The target was a glutamyl-tRNA amidotransferase from Candidatus Glassbacteria, or possibly one domain of it.

Target sequence: MSLEERVLEDLKNAMKARDELSTAVLRMLKSQLLLKKTEKDGSKELSDETVQQVFASYAKKIAEAIEQFKAGKREDLVSRHEAELKVIQRYLPEAAGEAEIKAVIEEVIQQTGASGPADMGKVMGQVMGRLKGRADGKLLNQIVRQRLAGN

Starting minibinder: NDPVDFFLRRFRRFVRQARSILRRARRRARRGDDDDDIEDDLDDVADLLAAAFDSFQPYFQALQ

Predicted starting complex, target first:
Amino acid sequence: MSLEERVLEDLKNAMKARDELSTAVLRMLKSQLLLKKTEKDGSKELSDETVQQVFASYAKKIAEAIEQFKAGKREDLVSRHEAELKVIQRYLPEAAGEAEIKAVIEEVIQQTGASGPADMGKVMGQVMGRLKGRADGKLLNQIVRQRLAGN
Amino acid sequence: NDPVDFFLRRFRRFVRQARSILRRARRRARRGDDDDDIEDDLDDVADLLAAAFDSFQPYFQALQ
Repeated sequence: MSLEERVLEDLKNAMKARDELSTAVLRMLKSQLLLKKTEKDGSKELSDETVQQVFASYAKKIAEAIEQFKAGKREDLVSRHEAELKVIQRYLPEAAGEAEIKAVIEEVIQQTGASGPADMGKVMGQVMGRLKGRADGKLLNQIVRQRLAGN
Repeated sequence: NDPVDFFLRRFRRFVRQARSILRRARRRARRGDDDDDIEDDLDDVADLLAAAFDSFQPYFQALQ
């Protein structure tokens, strides 16, 4: 079952359950996917990667709005949009924690025999493949570089 | 900025897209395309307009 199909099924279930928050957010997510389809000559099926990119971009916009609402002391809007963000996060991969990131980096270094900055590309390639986009590439680059330079 | 600006930008984006799909449905009708394709376009317009109106729900609920 594709991610787009899962969103549509979850919308139907939320409507049957009379879950007003989930219904409103899922309808918004469906509409975001529709916007994406019309950018690309319409009617094309979206890959799961594209769906996640659309939802991640939308979640970033919600997070920015939350910060603005906090600055304006609109805690009522903060609470609502934090709840919307939780619904969106159901469809996004869980971010890798710091401990998992460091463990993967150490394992790759040991498996490759990496010892210095010249090994950077080899290590980064394998680390990014194992984490599969669950960590920021810029952050990973920083951690790996420090590790290879300092140890 | 102003919470209203956030909700207005969201609203306008959905309305703009609904207009685009209506233009496509009009072209399909002139072309004699299948009624199911035209009906799918009109269903998409209805969803986008519902999303546009729902975009203000959190703001209005917060006023109470």

All structures and binding effects described here were computed, and none was measured in an experiment.

The first round swapped binder Phe7 to Thr, Arg13 to Leu and Asp44 to Phe, and the binder was predicted to engage the target less tightly than the starting design, which remained the reference. Phe7 had packed against target Phe69, Leu77 and His81, Arg13 had sat near the like charge of target Lys61, and Asp44 had rested on target Leu34. The variant could not be placed reliably, so the loss of the aromatic ring was only one possible cause.

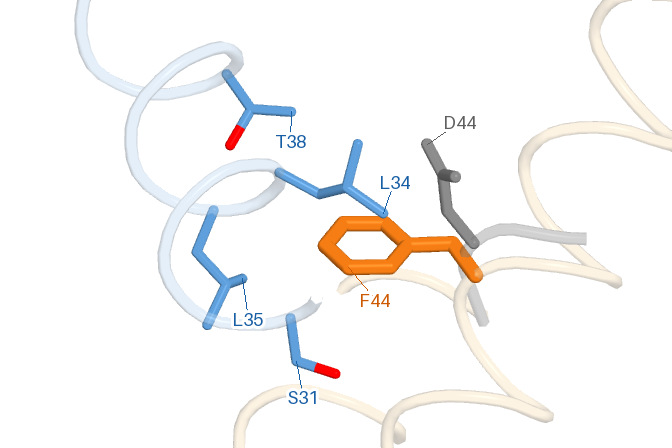
Binder Asp44 to Phe beside target Ser31, Leu34, Leu35 and Thr38, with the old side chain in gray, the new in orange and target residues in blue. These views use one predicted model apiece and draw its polar contacts as dashes; the text goes by what most predictions agree on, which may be fewer bonds.

The second round combined Arg10 to Lys, Gln17 to Thr and Leu48 to Lys, and this variant was expected to bind less tightly than the reference. Arg10 had lain on target Met28 and formed a salt bridge with target Glu84, while Gln17 had touched target Leu35. Leu48 had covered target Ser31 and Leu34, where a charge might be costly to bury, but no dependable model of the complex emerged.

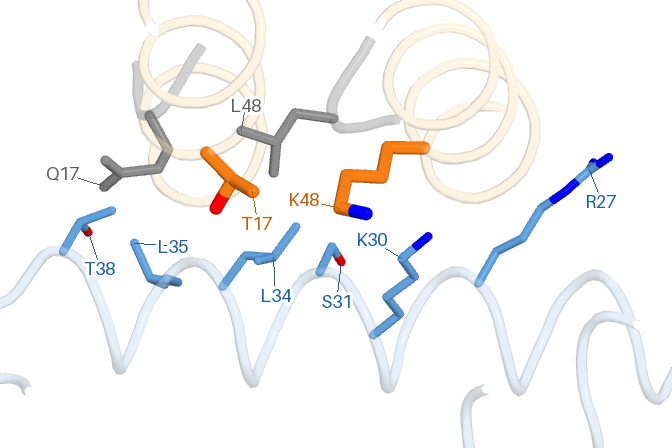
Binder Leu48 to Lys and Gln17 to Thr, with target Arg27, Lys30, Ser31, Leu34, Leu35 and Thr38.

In the third round, Gln61 to Trp, on the binder's second helix, was roughly neutral for predicted binding and was not kept. The glutamine had grazed target Arg80, and the tryptophan merely grazed target Arg74. Contacts along the first helix were reshuffled, but the large ring apparently found little to pack against.

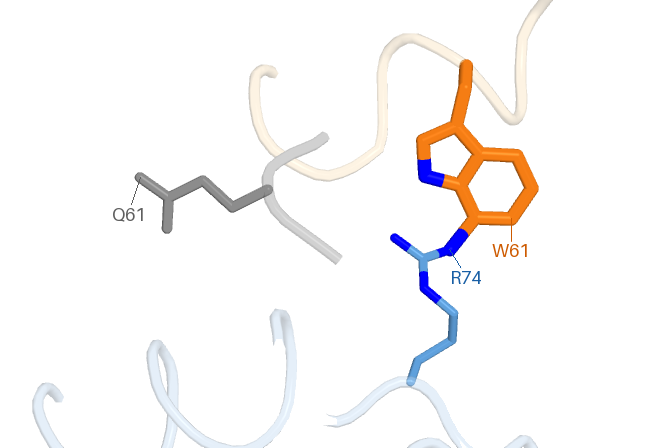
Binder Gln61 to Trp near target Arg74, with the old binder laid onto the new pose.

When Ser20 to Arg and Ala51 to Ser were applied in the fourth round, predicted binding persisted about unchanged, and the reference stood. Neither residue at position 20 made steady contact. Ala51 had only brushed target Met28 and Ser31, whereas the serine packed on the former and hydrogen-bonded to the latter. Losses elsewhere, including the salt bridge from binder Arg10 to target Glu84, may have offset this gain.

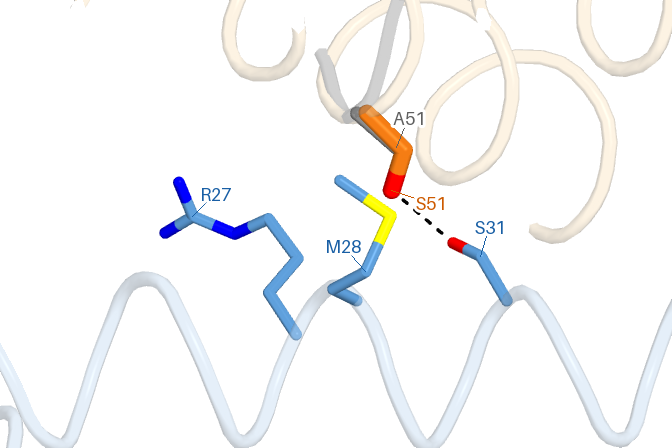
Binder Ala51 to Ser with target Arg27, Met28 and Ser31.

With Leu48 to Asn alone in place, in the fifth round, the target was predicted to be engaged worse than by the reference. The leucine had packed on target Ser31 and Leu34, and without it the binder's position became uncertain. Asparagine is similar in shape but polar, which suggested that this site needed a nonpolar surface.

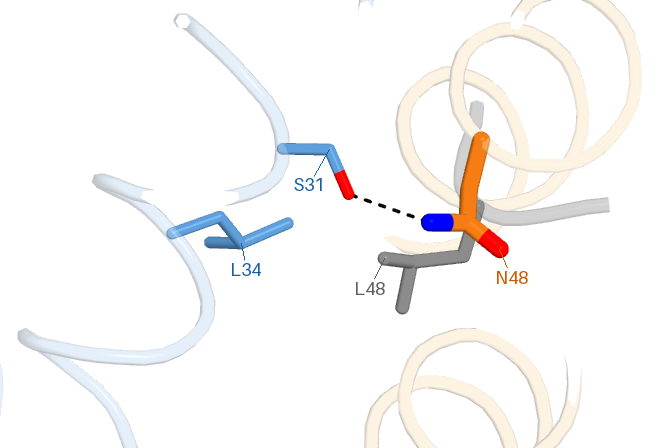
Binder Leu48 to Asn with target Ser31 and Leu34.

With Arg13 to Leu and Ala51 to Met, the sixth round's binder held the target less firmly in the prediction. The swaps removed a positive charge near target Lys61 and put a long side chain where alanine had skimmed target Met28 and Ser31. Methionine may have crowded that space, although no trustworthy pose was available to show it.

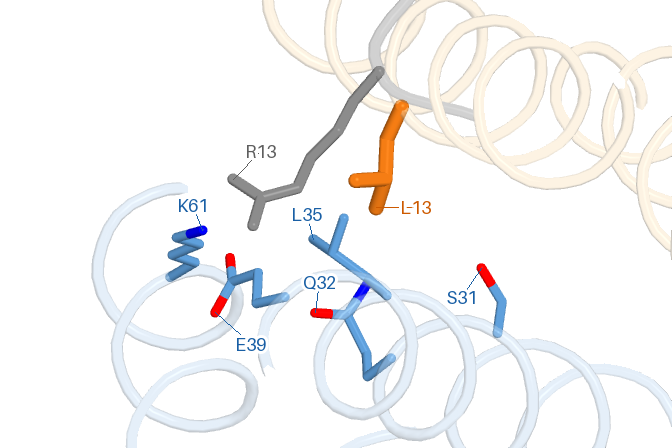
Binder Arg13 to Leu with target Ser31, Gln32, Leu35, Glu39 and Lys61.

The seventh round's binder, bearing Asp44 to Trp, Tyr59 to Leu and Gln61 to Tyr, was predicted to engage the target less tightly than the reference. Asp44 had leaned on target Leu34, while Tyr59 and Gln61 had made glancing contact with target Leu77 and Arg80, respectively. The new arrangement was unresolved, leaving the cause open.

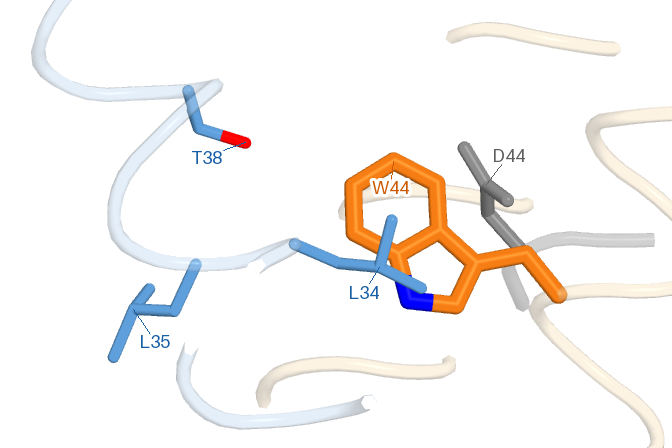
Binder Asp44 to Trp with target Leu34, Leu35 and Thr38.

The eighth variant, with Phe6 to Leu, Arg13 to Trp and Leu48 to Ile, was expected to bind more weakly than the reference. Phe6 had nestled against target Ala65, Phe69 and His81. Leucine offers less surface there, and isoleucine, branched near the backbone, might fit target Ser31 and Leu34 differently. Both ideas remained conjecture, since the complex could not be modelled with confidence.

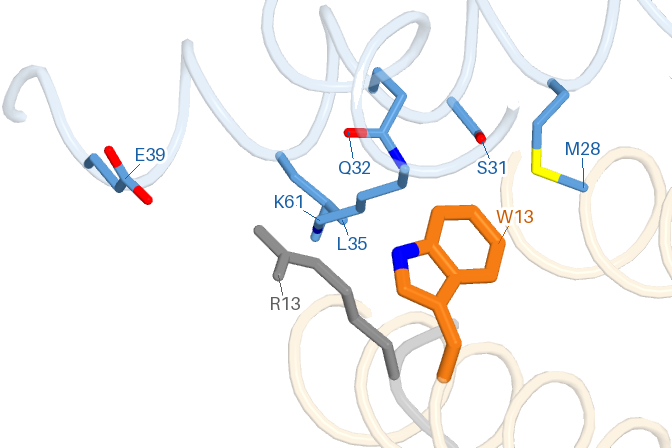
Binder Arg13 to Trp with target Met28, Ser31, Gln32, Leu35, Glu39 and Lys61.

In the ninth round, Phe6 to Trp with Gln17 to Ala was beneficial for predicted binding, and the pair was carried forward as the new reference. The tryptophan retained contact with target Ala65, Phe69 and His81, extended to Lys61 and Ile62, and hydrogen-bonded to His81. Ala17 touched target Leu35 as the glutamine had. The larger ring, with its hydrogen-bond donor, was the likelier source of the gain, though neither swap was tested alone.

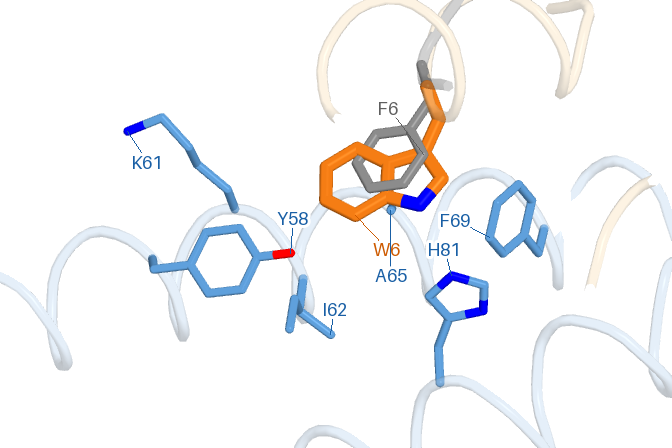
Binder Phe6 to Trp with target Tyr58, Lys61, Ile62, Ala65, Phe69 and His81.

When Phe7 to Leu and Arg13 to Glu were applied in the tenth round, predicted binding weakened. Arg13 had packed on target Tyr58 and Lys61; the glutamate touched target Leu35 and turned the charge repulsion with Lys61 into a salt bridge. However, Leu7 lost the phenylalanine's hold on target Leu77 and His81, and the binder's Trp6 hydrogen bond and Arg10 salt bridge both disappeared. These losses seemingly outweighed the new charge pair and some added packing elsewhere.

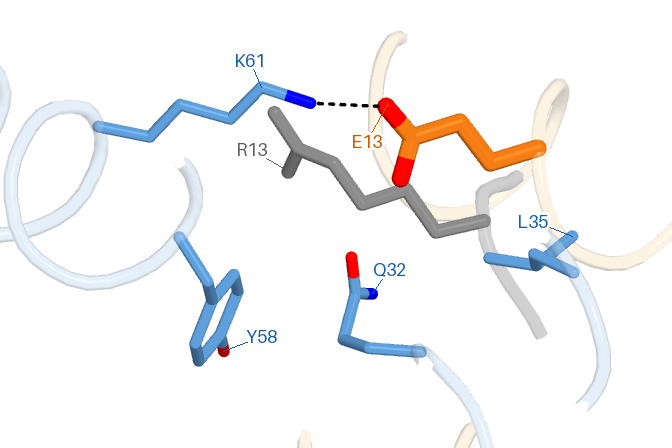
Binder Arg13 to Glu with target Gln32, Leu35, Tyr58 and Lys61.

With Trp6 to Tyr and Leu48 to Phe in place, in the eleventh round, the target was predicted to be engaged far worse than by the reference. Tyrosine may not have filled the tryptophan's site between target Lys61 and His81, and phenylalanine may have been too bulky against target Ser31 and Leu34. No credible pose distinguished these possibilities.

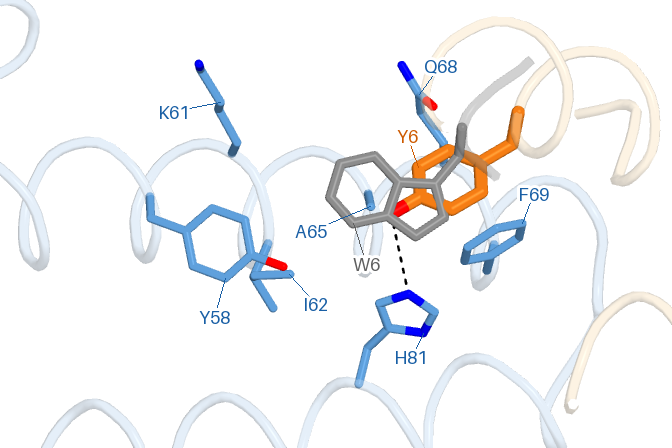
Binder Trp6 to Tyr with target Tyr58, Lys61, Ile62, Ala65, Gln68, Phe69 and His81.

With Pro58 to Asn, the twelfth round's binder held the target far more firmly in the prediction and became the reference. The proline had simply rested on target Arg80, whereas the asparagine hydrogen-bonded to both Arg80 and His81. The whole pose shifted: binder Trp6 left target Ala65 and Phe69 for Tyr58, and binder Arg13 reached target Leu35. The polar amide probably suited these partners better, and removing proline may also have eased a constraint on the second helix.

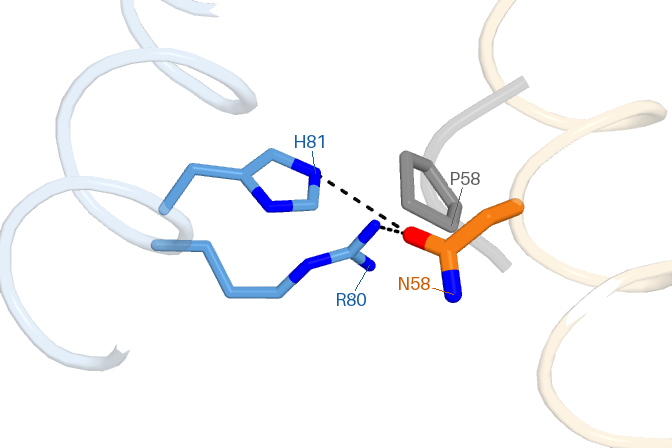
Binder Pro58 to Asn with target Arg80 and His81, the old binder laid onto the new pose.

The thirteenth round's binder, bearing Pro3 to Ala and Asp47 to Ala, was predicted to engage the target far less tightly than the reference. Ala3 preserved the proline's packing on target Ala65, Gln68 and Phe69 and added a backbone hydrogen bond to Gln68. Ala47 gained a backbone hydrogen bond to target Ser31 but forfeited the salt bridge with target Lys30, making the missing acid the more plausible cause.

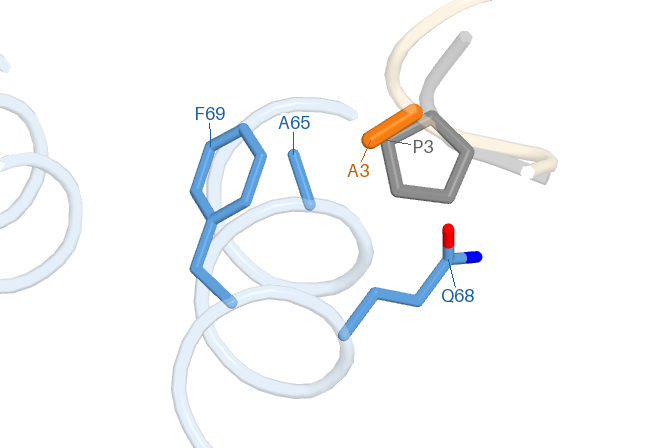
Binder Pro3 to Ala with target Ala65, Gln68 and Phe69.

The Arg10 to Lys variant of the fourteenth round was expected to bind far less tightly than the reference. The arginine had packed on target Met28 and hydrogen-bonded to target Tyr58, while the lysine scarcely reached target Gln32. Binder Asn58 also lost its bond to target His81. Since the charge was conserved, arginine's reach and flat, hydrogen-bonding guanidinium group appeared to be what mattered.

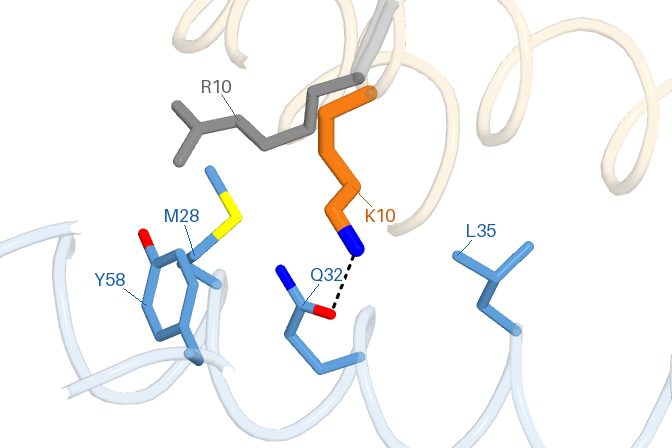
Binder Arg10 to Lys with target Met28, Gln32, Leu35 and Tyr58.

In the fifteenth round, Ala51 to Ser, now on its own, was about neutral for predicted binding and was not retained. Both residues packed on target Met28, and the serine again hydrogen-bonded to target Ser31. A hydroxyl must shed water to form such a bond, which may explain why it brought no clear benefit.

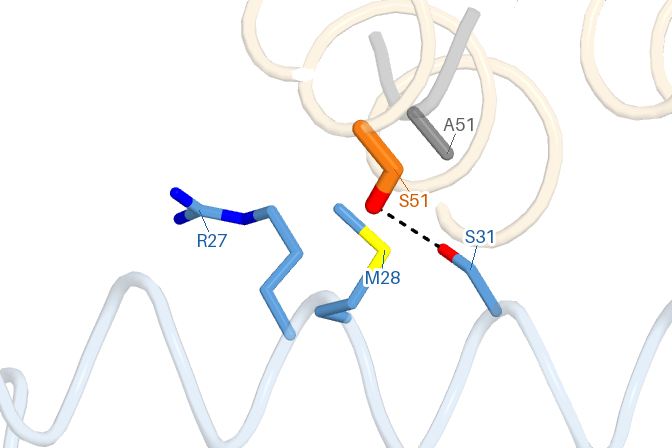
Binder Ala51 to Ser with target Arg27, Met28 and Ser31.

When Ser55 to Ala was applied in the sixteenth round, predicted binding weakened greatly. The serine had only grazed target Met28, and the alanine made no lasting contact. Binder Arg10 also came away from Met28, so the hydroxyl may have helped organize this patch, but the contacts did not account for so large an effect.

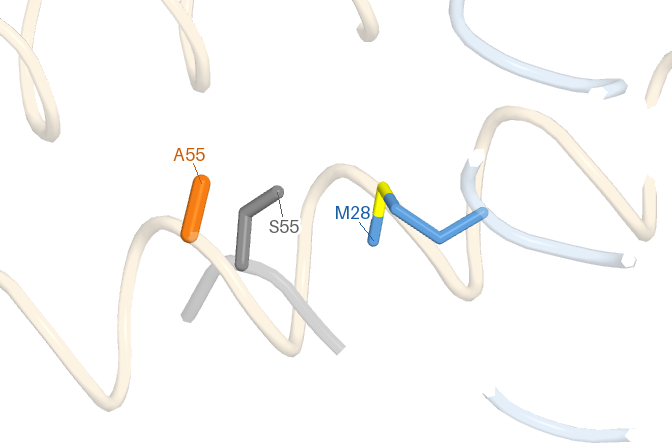
Binder Ser55 to Ala with target Met28.

With Pro3 to Ile, Phe14 to Leu and Gln61 to Asp in place, in the seventeenth round, the target was predicted to be engaged better than by the reference, and all three were kept. Ile3 stayed on target Ala65 and Gln68, trading Phe69 for Glu64, and Leu14 covered target Met28, Ser31 and Leu35 as the phenylalanine had. Asp61 kept a backbone hydrogen bond to target Arg74 and turned the glutamine's hydrogen bond with target Arg80 into a salt bridge. Binder Asp44 and Asp47 gained salt bridges to target Lys30 and Arg27, respectively, although Asn58 let go of target His81. Better charge pairing was a plausible explanation, but no single swap could be credited.

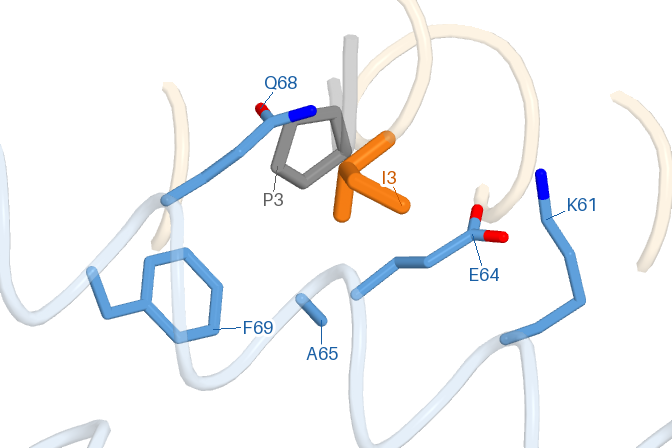
Binder Pro3 to Ile with target Lys61, Glu64, Ala65, Gln68 and Phe69.

This design was the best overall, with a confidently modelled interface and far better predicted binding than the start. It carried Ile3, Trp6, Leu14, Ala17, Asn58 and Asp61.

Final sequence: NDIVDWFLRRFRRLVRAARSILRRARRRARRGDDDDDIEDDLDDVADLLAAAFDSFQNYFDALQ

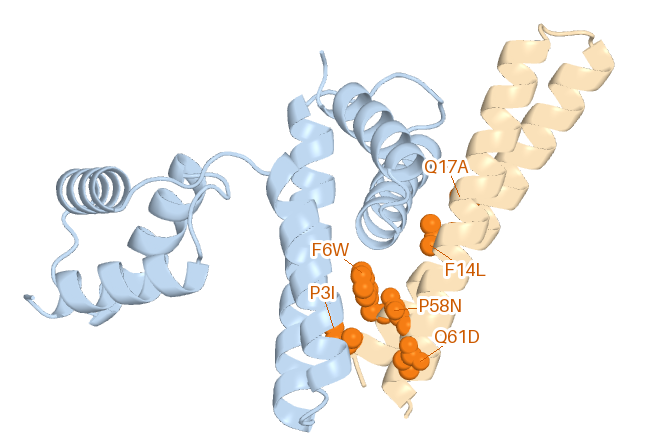
The final complex, with the target in pale blue, the binder in pale orange and side chains that differ from the start as orange spheres.

On the binder's first helix, the predictions favored large aromatic residues: Trp6 against target Tyr58, Lys61 and Ile62, and Phe7 against target Phe69 and His81. They called specifically for arginine at position 10, spanning target Met28 and Tyr58, and accommodated aliphatic residues at positions 3 and 14. Arg13 finally paired with target Glu39, despite its early proximity to a like charge.

On the second helix, they favored Leu48 over target Ser31 and Leu34, a small residue at position 51, and serine at 55. The target's basic residues were best met by acidic or polar partners, with binder Asp44 and Asp47 facing target Lys30, Asp47 also reaching target Arg27, and binder Asn58 and Asp61 facing target Arg80.

The clearest swaps to avoid were Arg10 to Lys, Leu48 to Asn and Ser55 to Ala, each of which lowered predicted binding on its own. Smaller side chains at binder positions 6 and 7, aromatic ones at 44, replacement of Arg13 and loss of the acid at 47 were also disfavored, though only in combination with other swaps.